Designing a nanobody against FabZ

The target is bacterial 3-hydroxyacyl-[acyl-carrier-protein] dehydratase FabZ: MPGHPLYDISVIKEILPHRSPFLFVDRVVKFEAGEKITAEKALSFDDFFFAGHFPGNPIMPGVLISEALAQTSGLLLGLTLKETEQSVNQERPIIFFLANVNIKFSTPAKPGETLRLEACLRKKYGRLFFFEVAAYVLNRRIAKGTLALAEGK

The starting binder is a nanobody, numbered sequentially along its chain: EVQLVESGGGLVQPGGSLRLSCAASGFTIGEFSMHWVRQAPGKGLEWIGRINLLGTINYAPSLKSLVTISRDNSKNTLYLQMNSLRAEDTATYYCVRRDISSDDDDDDHWGQGTTVTVSS

A model of the two together, with the target as the first chain:
């Protein structure tokens, strides 16, 4: 079935603590435990950030693209932990904090487009996890770089 | 600083077995995804498999029944066990650490390689 996700919003809400209007991942389309994830965010004209950024020229703010990539990265970790640990069903969603961001923005993302969000897990050090991340609209690169998440206690 | 040193290569008869080692220094091997890659003479690079930073192991489908990857964190060493060796397994074998890059280019760390020759 075209457009059928690997995981829908209900699964995402089980893993991530984020909620509307600050949840920027709609669905997961690819997942490889401990390695990589591909997720999507549909950009609606009604998304709160388009009204002020910018009037007459709506563009998703780069800082919110970074947040979407961070949420995607946290989703990779949360889904991986759920597959490898048996106790996840009895606990609150694990919280990951954004510890570092190094992202270059190439082209704007606009209402009516679907943002493809990619994260690859590359390194861990204690409670820190390091990712290569990228965002696309179709074949157009929106953003590329790295970020780090810290696992909360 | 970061160094990867492969060993255990040599001449082996067809049907034989061999275990390759990759000693890592300058970093903790369990903090990264580690890969085995080989290059037969005159050929391109062939990915063999990986053990990721969370301990999950994946292999190239064509090699899945012939190879085993393992890691000993106390020795900071990666291993490749190869069984039922064939002449086509003659290659230089590399261990590779995937690095972090903000660009499209990979910036991986490679060892110098160890050569395996499968010959009667």
């Amino acid at each position: 079935m075209p457009g059928h996700p690997l995981y829908d919003i209900s699964v995402i809400k089980e893993i991530l603590p984020h909620r509307s209007p600050f949840l920027f991942v709609d669905r997961v389309v690819k997942f490889e435990a401990g390695e990589k994830i591909t997720a999507e965010k549909a950009l609606s004209f009604d998304d709160f950030f388009f009204a002020g950024h910018f009037p007459g020229n709506p563009i998703m703010p780069g800082v919110l693209i970074s947040e979407a990539l961070a949420q995607t990265s946290g989703l990779l970790l949360g889904l991986t932990l759920k597959e490898t640990e048996q106790s996840v069903n009895q606990e609150r969603p694990i919280i990951f904090f954004l510890a570092n961001v190094n992202i270059k923005f190439s082209t704007p993302a606009k209402p009516g487009e679907t943002l493809r969000l990619e994260a690859c897990l590359r390194k861990k050090y204690g409670r820190l996890f390091f990712f290569e991340v990228a965002a696309y609209v179709l074949n157009r690169r929106i953003a590329k770089g790295t970020l780090a998440l810290a696992e909360g206690k | 600083e970061v160094q990867l040193v492969e060993s255990g290569g040599g001449l082996v008869q067809p049907g034989g077995s061999l275990r390759l080692s990759c000693a890592a220094s300058g970093f903790t091997i369990g903090e990264f995804s580690m890969h085995w890659v080989r290059q037969a003479p005159g050929k391109g690079l062939e990915w063999i498999g990986r053990i990721n930073l969370l301990g999950t192991i994946n292999y190239a489908p064509s090699l899945k029944s012939l190879v085993t990857i393992s890691r000993d964190n106390s020795k900071n060493t990666l291993y490749l066990q190869m069984n039922s060796l064939r002449a086509e397994d003659t290659a230089t074998y590399y261990c590779v650490r995937r690095d972090i890059s903000s660009d499209d280019d990979d910036d991986d760390h490679w060892g110098q390689g160890t050569t395996v020759t499968v010959s009667s």

All structures and outcomes here are computed, not measured, and real binding may differ.

1. Relative to the running best, our starting design, Gly30 to Asp with Thr56 to Ile is predicted to strongly favor complex formation. In CDR1, Gly30 only grazes the target's Lys124, whereas Asp30 makes a salt bridge and a backbone hydrogen bond with it. In CDR2, Thr56 has no steady partner, whereas Ile56 rests against the target's Ala33 and Thr84. Charge pairing and nonpolar packing could each help, and both edits carry forward.

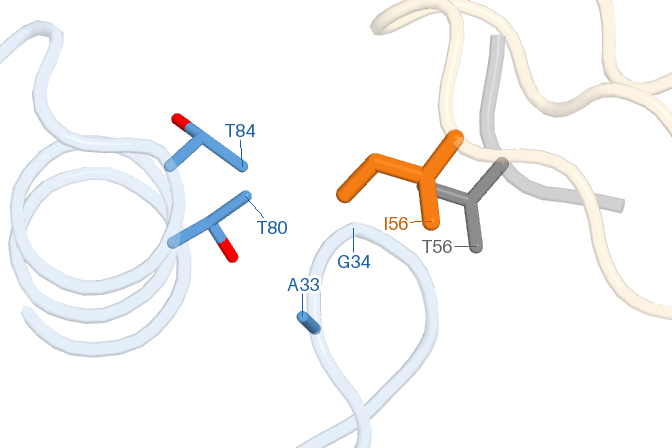
Thr56 to Ile, with the old side chain gray, the new one orange, and target residues Ala33, Gly34, Thr80 and Thr84 blue. Throughout, dashed lines are the polar contacts of just the one model drawn; the text counts only contacts that most of the models share.

2. After Ser101 to Gly and Ser102 to Phe, the binder is expected to show a large loss in affinity. In CDR3, the backbone hydrogen bond to the target's Glu132 passes from position 101 to 102, and the new ring leans on target Lys144. Meanwhile, the binder's Arg98 and Ile100 lose some packing, and its Asp104 loses a salt bridge to target Arg141. The loop seems to give up more than it gains, and neither edit stays.

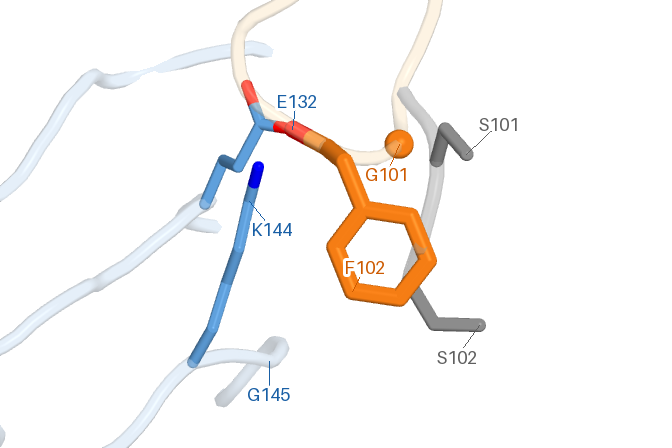
Ser101 to Gly and Ser102 to Phe near target Glu132, Lys144 and Gly145, with the old binder laid onto the new pose.

3. With Glu31 to Asp and Arg50 to Ala, the modelled complex seems far more loosely bound. In the running best, Glu31 lies against the target's Lys124, their backbones hydrogen-bonded, and Arg50 forms salt bridges with target Glu32 and Glu35. Alanine cannot pair with those acids, but the variant has no reliable pose to show what each edit does. Both are dropped.

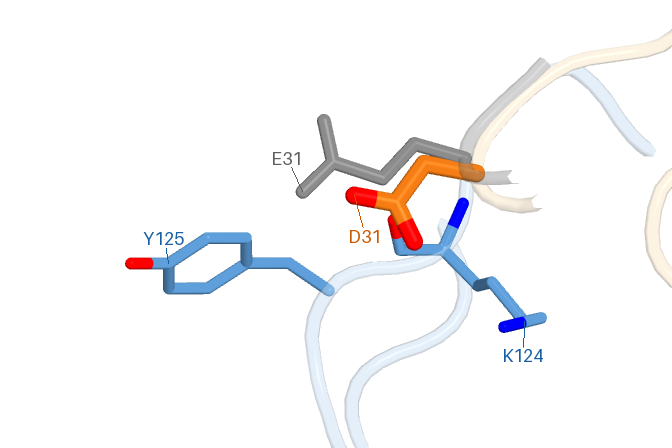
Glu31 to Asp beside target Lys124 and Tyr125.

4. With Arg98 to His and Ser101 to Thr, the binder's predicted hold on the target is about unchanged. Histidine removes a positive charge close to the target's Arg122, but also most of the contact there. Thr101 keeps the backbone hydrogen bond to target Glu132, and the binder's Ser33 gains a hydrogen bond to target Glu35. These effects may cancel, and the running best stands.

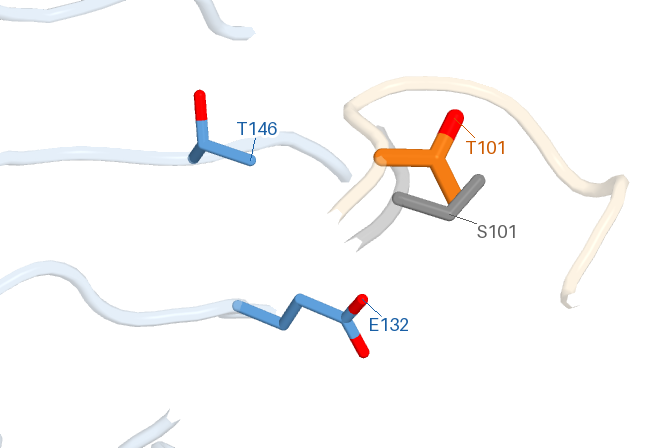
Ser101 to Thr beside target Glu132 and Thr146.

5. Relative to the running best, Ile56 to Pro with Ser101 to Thr is predicted to strongly disfavor complex formation. The variant cannot be placed with confidence. Thr101 is tolerated in trial 4, so suspicion falls on proline, which restricts the backbone and may forfeit isoleucine's packing against the target's Ala33 and Thr84. Neither edit is kept.

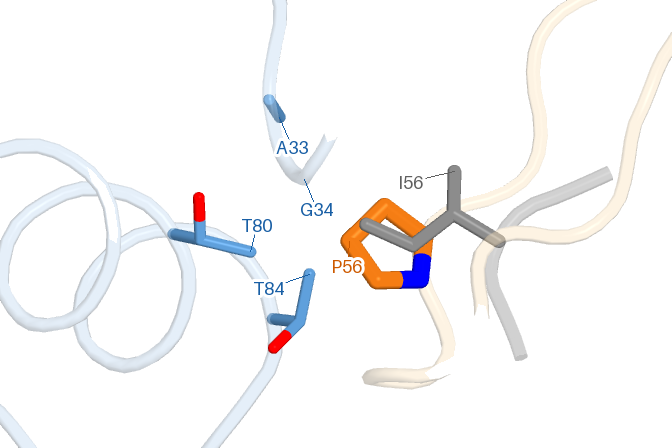
Ile56 to Pro near target Ala33, Gly34, Thr80 and Thr84.

6. After Phe32 to Tyr and Ser101 to Gly, the binder is expected to lose affinity. Either ring touches the target's Lys123, and glycine preserves the backbone bond to target Glu132. Nearby, the binder's Asp103 gains a salt bridge to target Lys144 while its Asp104 loses one to target Arg141. That exchange does not clearly explain the loss. The running best remains.

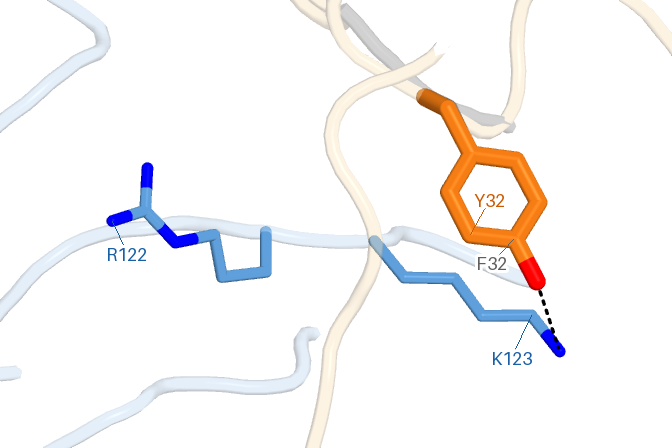
Phe32 to Tyr beside target Arg122 and Lys123.

7. With Leu53 to Gly and Asp104 to Glu, the computed complex seems much more loosely bound. Leu53 lies along the target from Leu121 to Lys124, and Asp104 pairs with target Arg141 and Lys144. Glycine removes a nonpolar side chain, while glutamate keeps the charge but lengthens its reach. No dependable pose emerges to help separate these effects, and both edits are discarded.

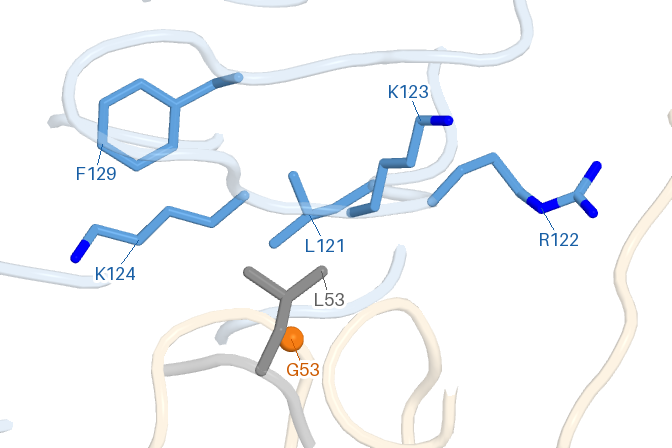
Leu53 to Gly near target Leu121 through Lys124 and Phe129.

8. With Asp99 to Glu and Ser102 to Arg, the binder's predicted hold loosens sharply. Position 99 makes little contact either way. Ser102 sits against the target's Gly145, whereas Arg102 merely brushes target Glu132 and Lys144. The binder's Arg98, Ile100 and Asp104 lose the same contacts as in trial 2, suggesting that this loop arrangement accommodates bulk at 102 poorly. Neither edit stays.

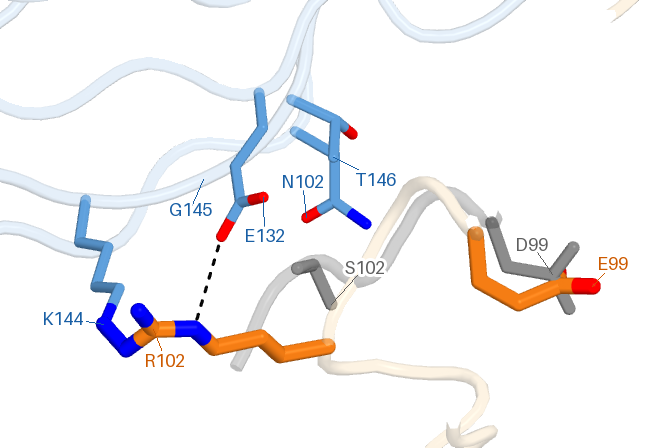
Asp99 to Glu and Ser102 to Arg, with target residues including Glu132, Lys144 and Gly145.

9. Relative to the running best, Asn52 to His with Ser101 to Lys is computed to heavily disfavor complex formation. Asn52 fits against the target's Gly34 and hydrogen-bonds to its Glu35 and Ala33 backbone, while Ser101 makes the backbone bond to target Glu132. Larger side chains may crowd these polar contacts, though the new pose is too uncertain to tell. Both edits are dropped.

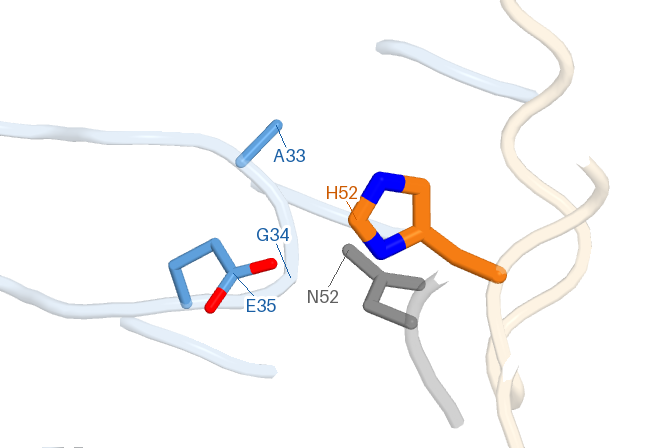
Asn52 to His beside target Ala33, Gly34 and Glu35.

10. After Asp108 to Leu, the binder is expected to gain affinity over the running best. Neither residue steadily touches the target, so direct contacts offer no explanation. Removing a charge from the very acidic CDR3 might change the shapes the loop prefers. Leu108 carries forward.

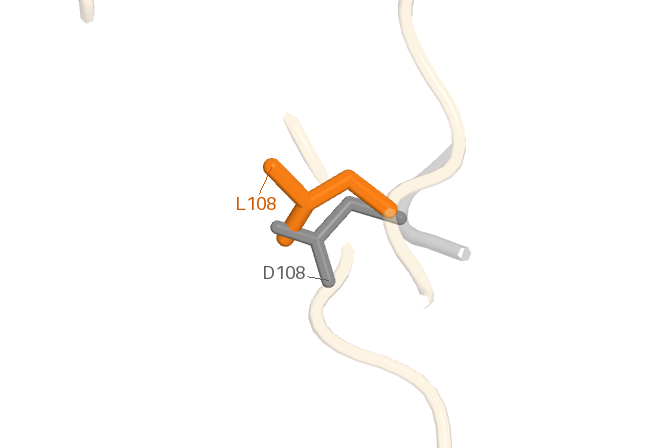
Asp108 to Leu, with no target residue close enough to draw.

11. With Ser102 to Phe and Asp103 to Leu, the modelled complex seems far more loosely bound. Both old residues only skim the target. In a shifted pose, Phe102 meets the target's Lys36 and Glu118 through Cys120, and Leu103 meets target Glu132 and Lys144. However, the binder's Asp30 and Glu31 lose their bonds to target Lys124, and its Asn52 loses one to target Gly34. These losses may outweigh the new packing, and neither edit is kept.

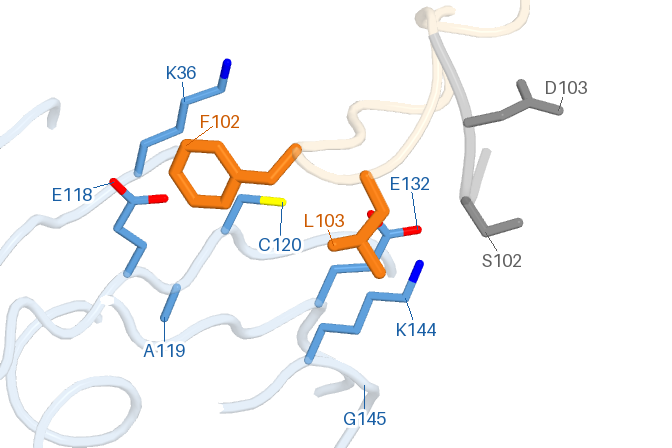
Ser102 to Phe and Asp103 to Leu near target Lys36, Glu118, Cys120, Glu132 and Lys144, with the old binder laid onto the new pose.

12. With Phe32 to Tyr and Ser102 to Phe, the binder's predicted hold loosens greatly. The pose again shifts, bringing Phe102 onto the target's Glu118 through Cys120, Glu132 and Val133. But Tyr32 scarcely reaches target Lys123, where Phe32 rests, and the binder's Arg50 and Asn52 lose contacts with target Glu35. The ring's gains apparently fail to cover losses in the other loops. The running best stands.

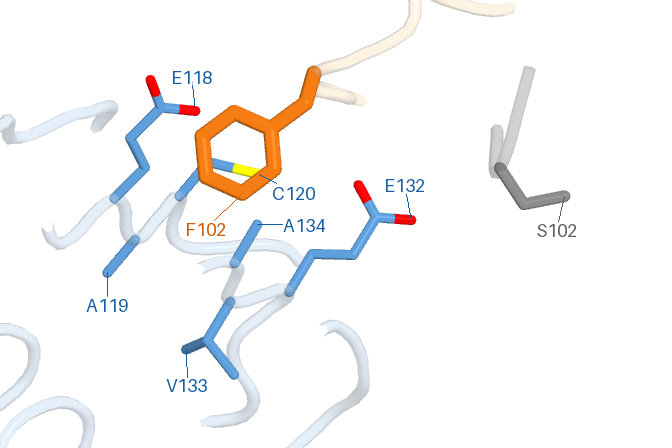
Ser102 to Phe near target Glu118 through Cys120 and Glu132 through Ala134, with the old binder laid onto the new pose.

13. Relative to the running best, Ser101 to Gly with Ser102 to Phe is predicted to favor complex formation. The pose shifts, and Phe102 spreads across the target's strands at Glu118, Cys120, Glu132, Val133, Ala134, Tyr136 and Lys144, a surface far too broad for serine. Gly101 makes a backbone hydrogen bond to target Lys36. CDR1 gives up contacts with target Lys123 and Lys124, but the binder's Ser33 bonds to target Glu35 and its Leu54 gains packing. These same edits fare badly in trial 2, and the only difference is Leu108, so their value appears to depend on the rest of the loop. Both carry forward.

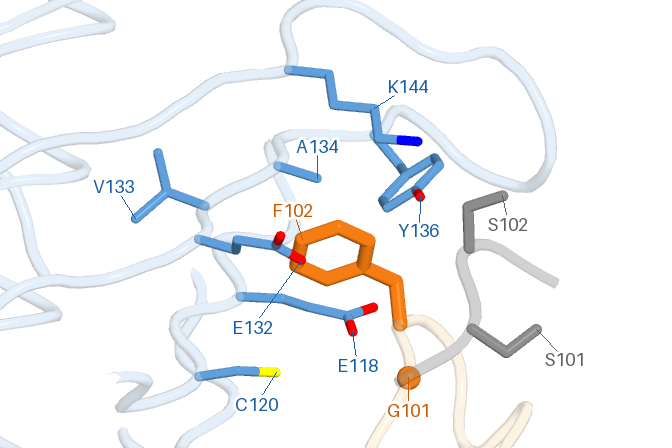
Ser101 to Gly and Ser102 to Phe near target Glu118, Cys120, Ala134 and Tyr136, with the old binder laid onto the new pose.

14. After Ile56 to His and Ile100 to Gln, the binder is expected to show a steep loss in affinity. Ile56 rests on the target's Ala33 and Thr84, while Ile100 lies against target Glu35 and Lys36 and makes a backbone bond to target Arg122. Polar replacements may suit these packing roles poorly, but there is no trustworthy pose, and neither edit is tested alone. Both are discarded.

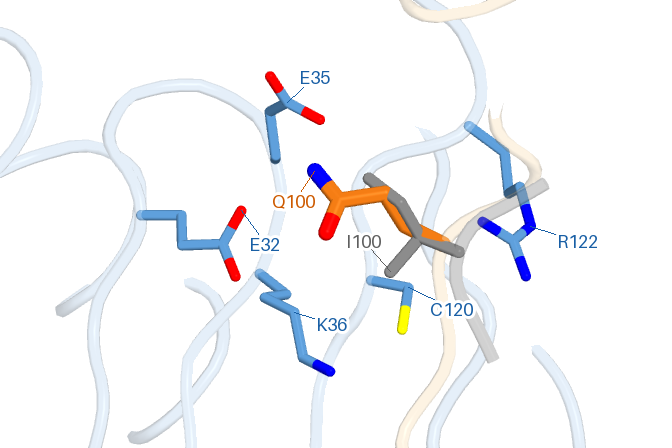
Ile100 to Gln near target Glu35, Lys36 and Arg122, with the variant laid onto the earlier design's pose.

15. With Asp103 to Leu and Asp107 to Lys, the computed complex seems more tightly bound. Asp103 forms a salt bridge with the target's Arg116 but sits near the like charge of target Glu118. Leucine keeps the backbone bond to Glu118 and lies against target Arg116 and Tyr136, plausibly relieving repulsion while adding packing. The binder's Gly101 loses its bond to target Lys36. Position 107 has no steady contact before or after, yet its charge reversal may contribute. Both edits carry forward.

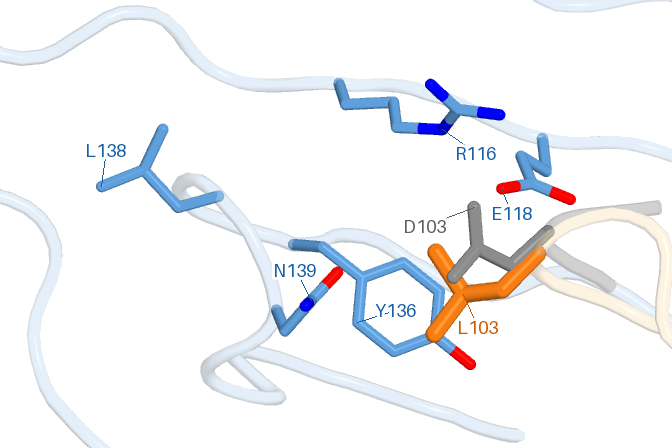
Asp103 to Leu near target Arg116, Glu118 and Tyr136.

16. With Leu53 to Phe and Leu103 to Gly, the binder's predicted hold loosens drastically. Phe53 keeps contact with the target's Leu121 and Arg122 and adds Lys123, but the binder's Leu54 and Ile56 lose packing on target Gly34 and Ala33. Gly103 makes backbone bonds to target Lys36 and Glu118, yet has no side chain to cover target Arg116 and Tyr136. Lost packing in either loop could be responsible, and neither edit stays.

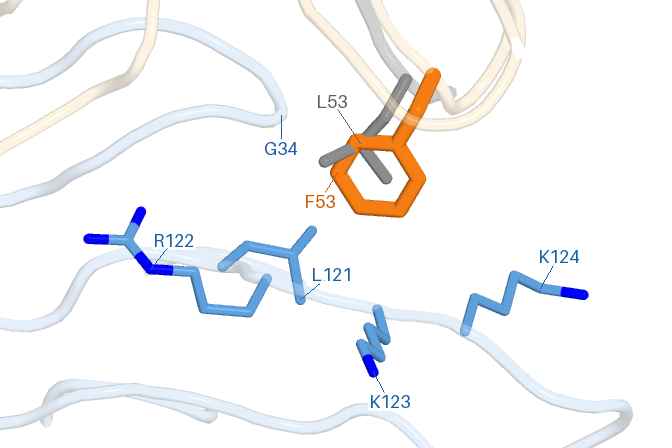
Leu53 to Phe near target Gly34 and Leu121 through Lys124.

The overall best is the design from trial 15, which has a confidently modelled interface and is predicted to bind far better than the start. It carries Gly30 to Asp, Thr56 to Ile, Ser101 to Gly, Ser102 to Phe, Asp103 to Leu, Asp107 to Lys and Asp108 to Leu.

Its sequence is: EVQLVESGGGLVQPGGSLRLSCAASGFTIDEFSMHWVRQAPGKGLEWIGRINLLGIINYAPSLKSLVTISRDNSKNTLYLQMNSLRAEDTATYYCVRRDIGFLDDDKLHWGQGTTVTVSS

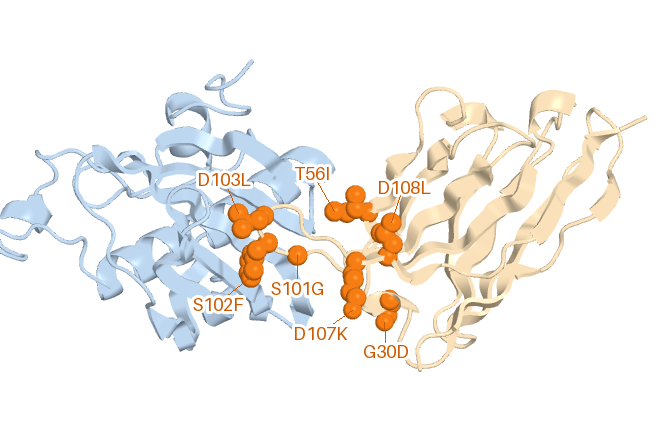
The whole final complex, with the target pale blue, the binder pale orange, and side chains that differ from the start as orange spheres.

So what does FabZ want from a binder? In CDR2, the predictions favor aliphatic side chains: Leu53 and Leu54 around the target's Leu121, and Ile56 against target Ala33 and Thr84. They favor polar and positive partners around the target's Glu35, supplied by the binder's Ser33, Arg50, Asn52 and Arg98. In CDR3, they favor Ile100 against target Glu35 and Lys36, an aromatic ring at 102 across the target's strands, leucine at 103 beside target Tyr136, and an acid at 104 for target Lys30 and Lys36.

The CDR3 preferences come with conditions. Phe102 appears in an improved design only alongside Gly101 and Leu108, and Leu103 only with all three and Lys107. Judging from paired edits, the predictions argue against glycine or phenylalanine at 53, proline or histidine at 56, glutamine at 100, and replacing Arg50 or Asn52. They favor bulk in CDR3 only when the surrounding loop suits it.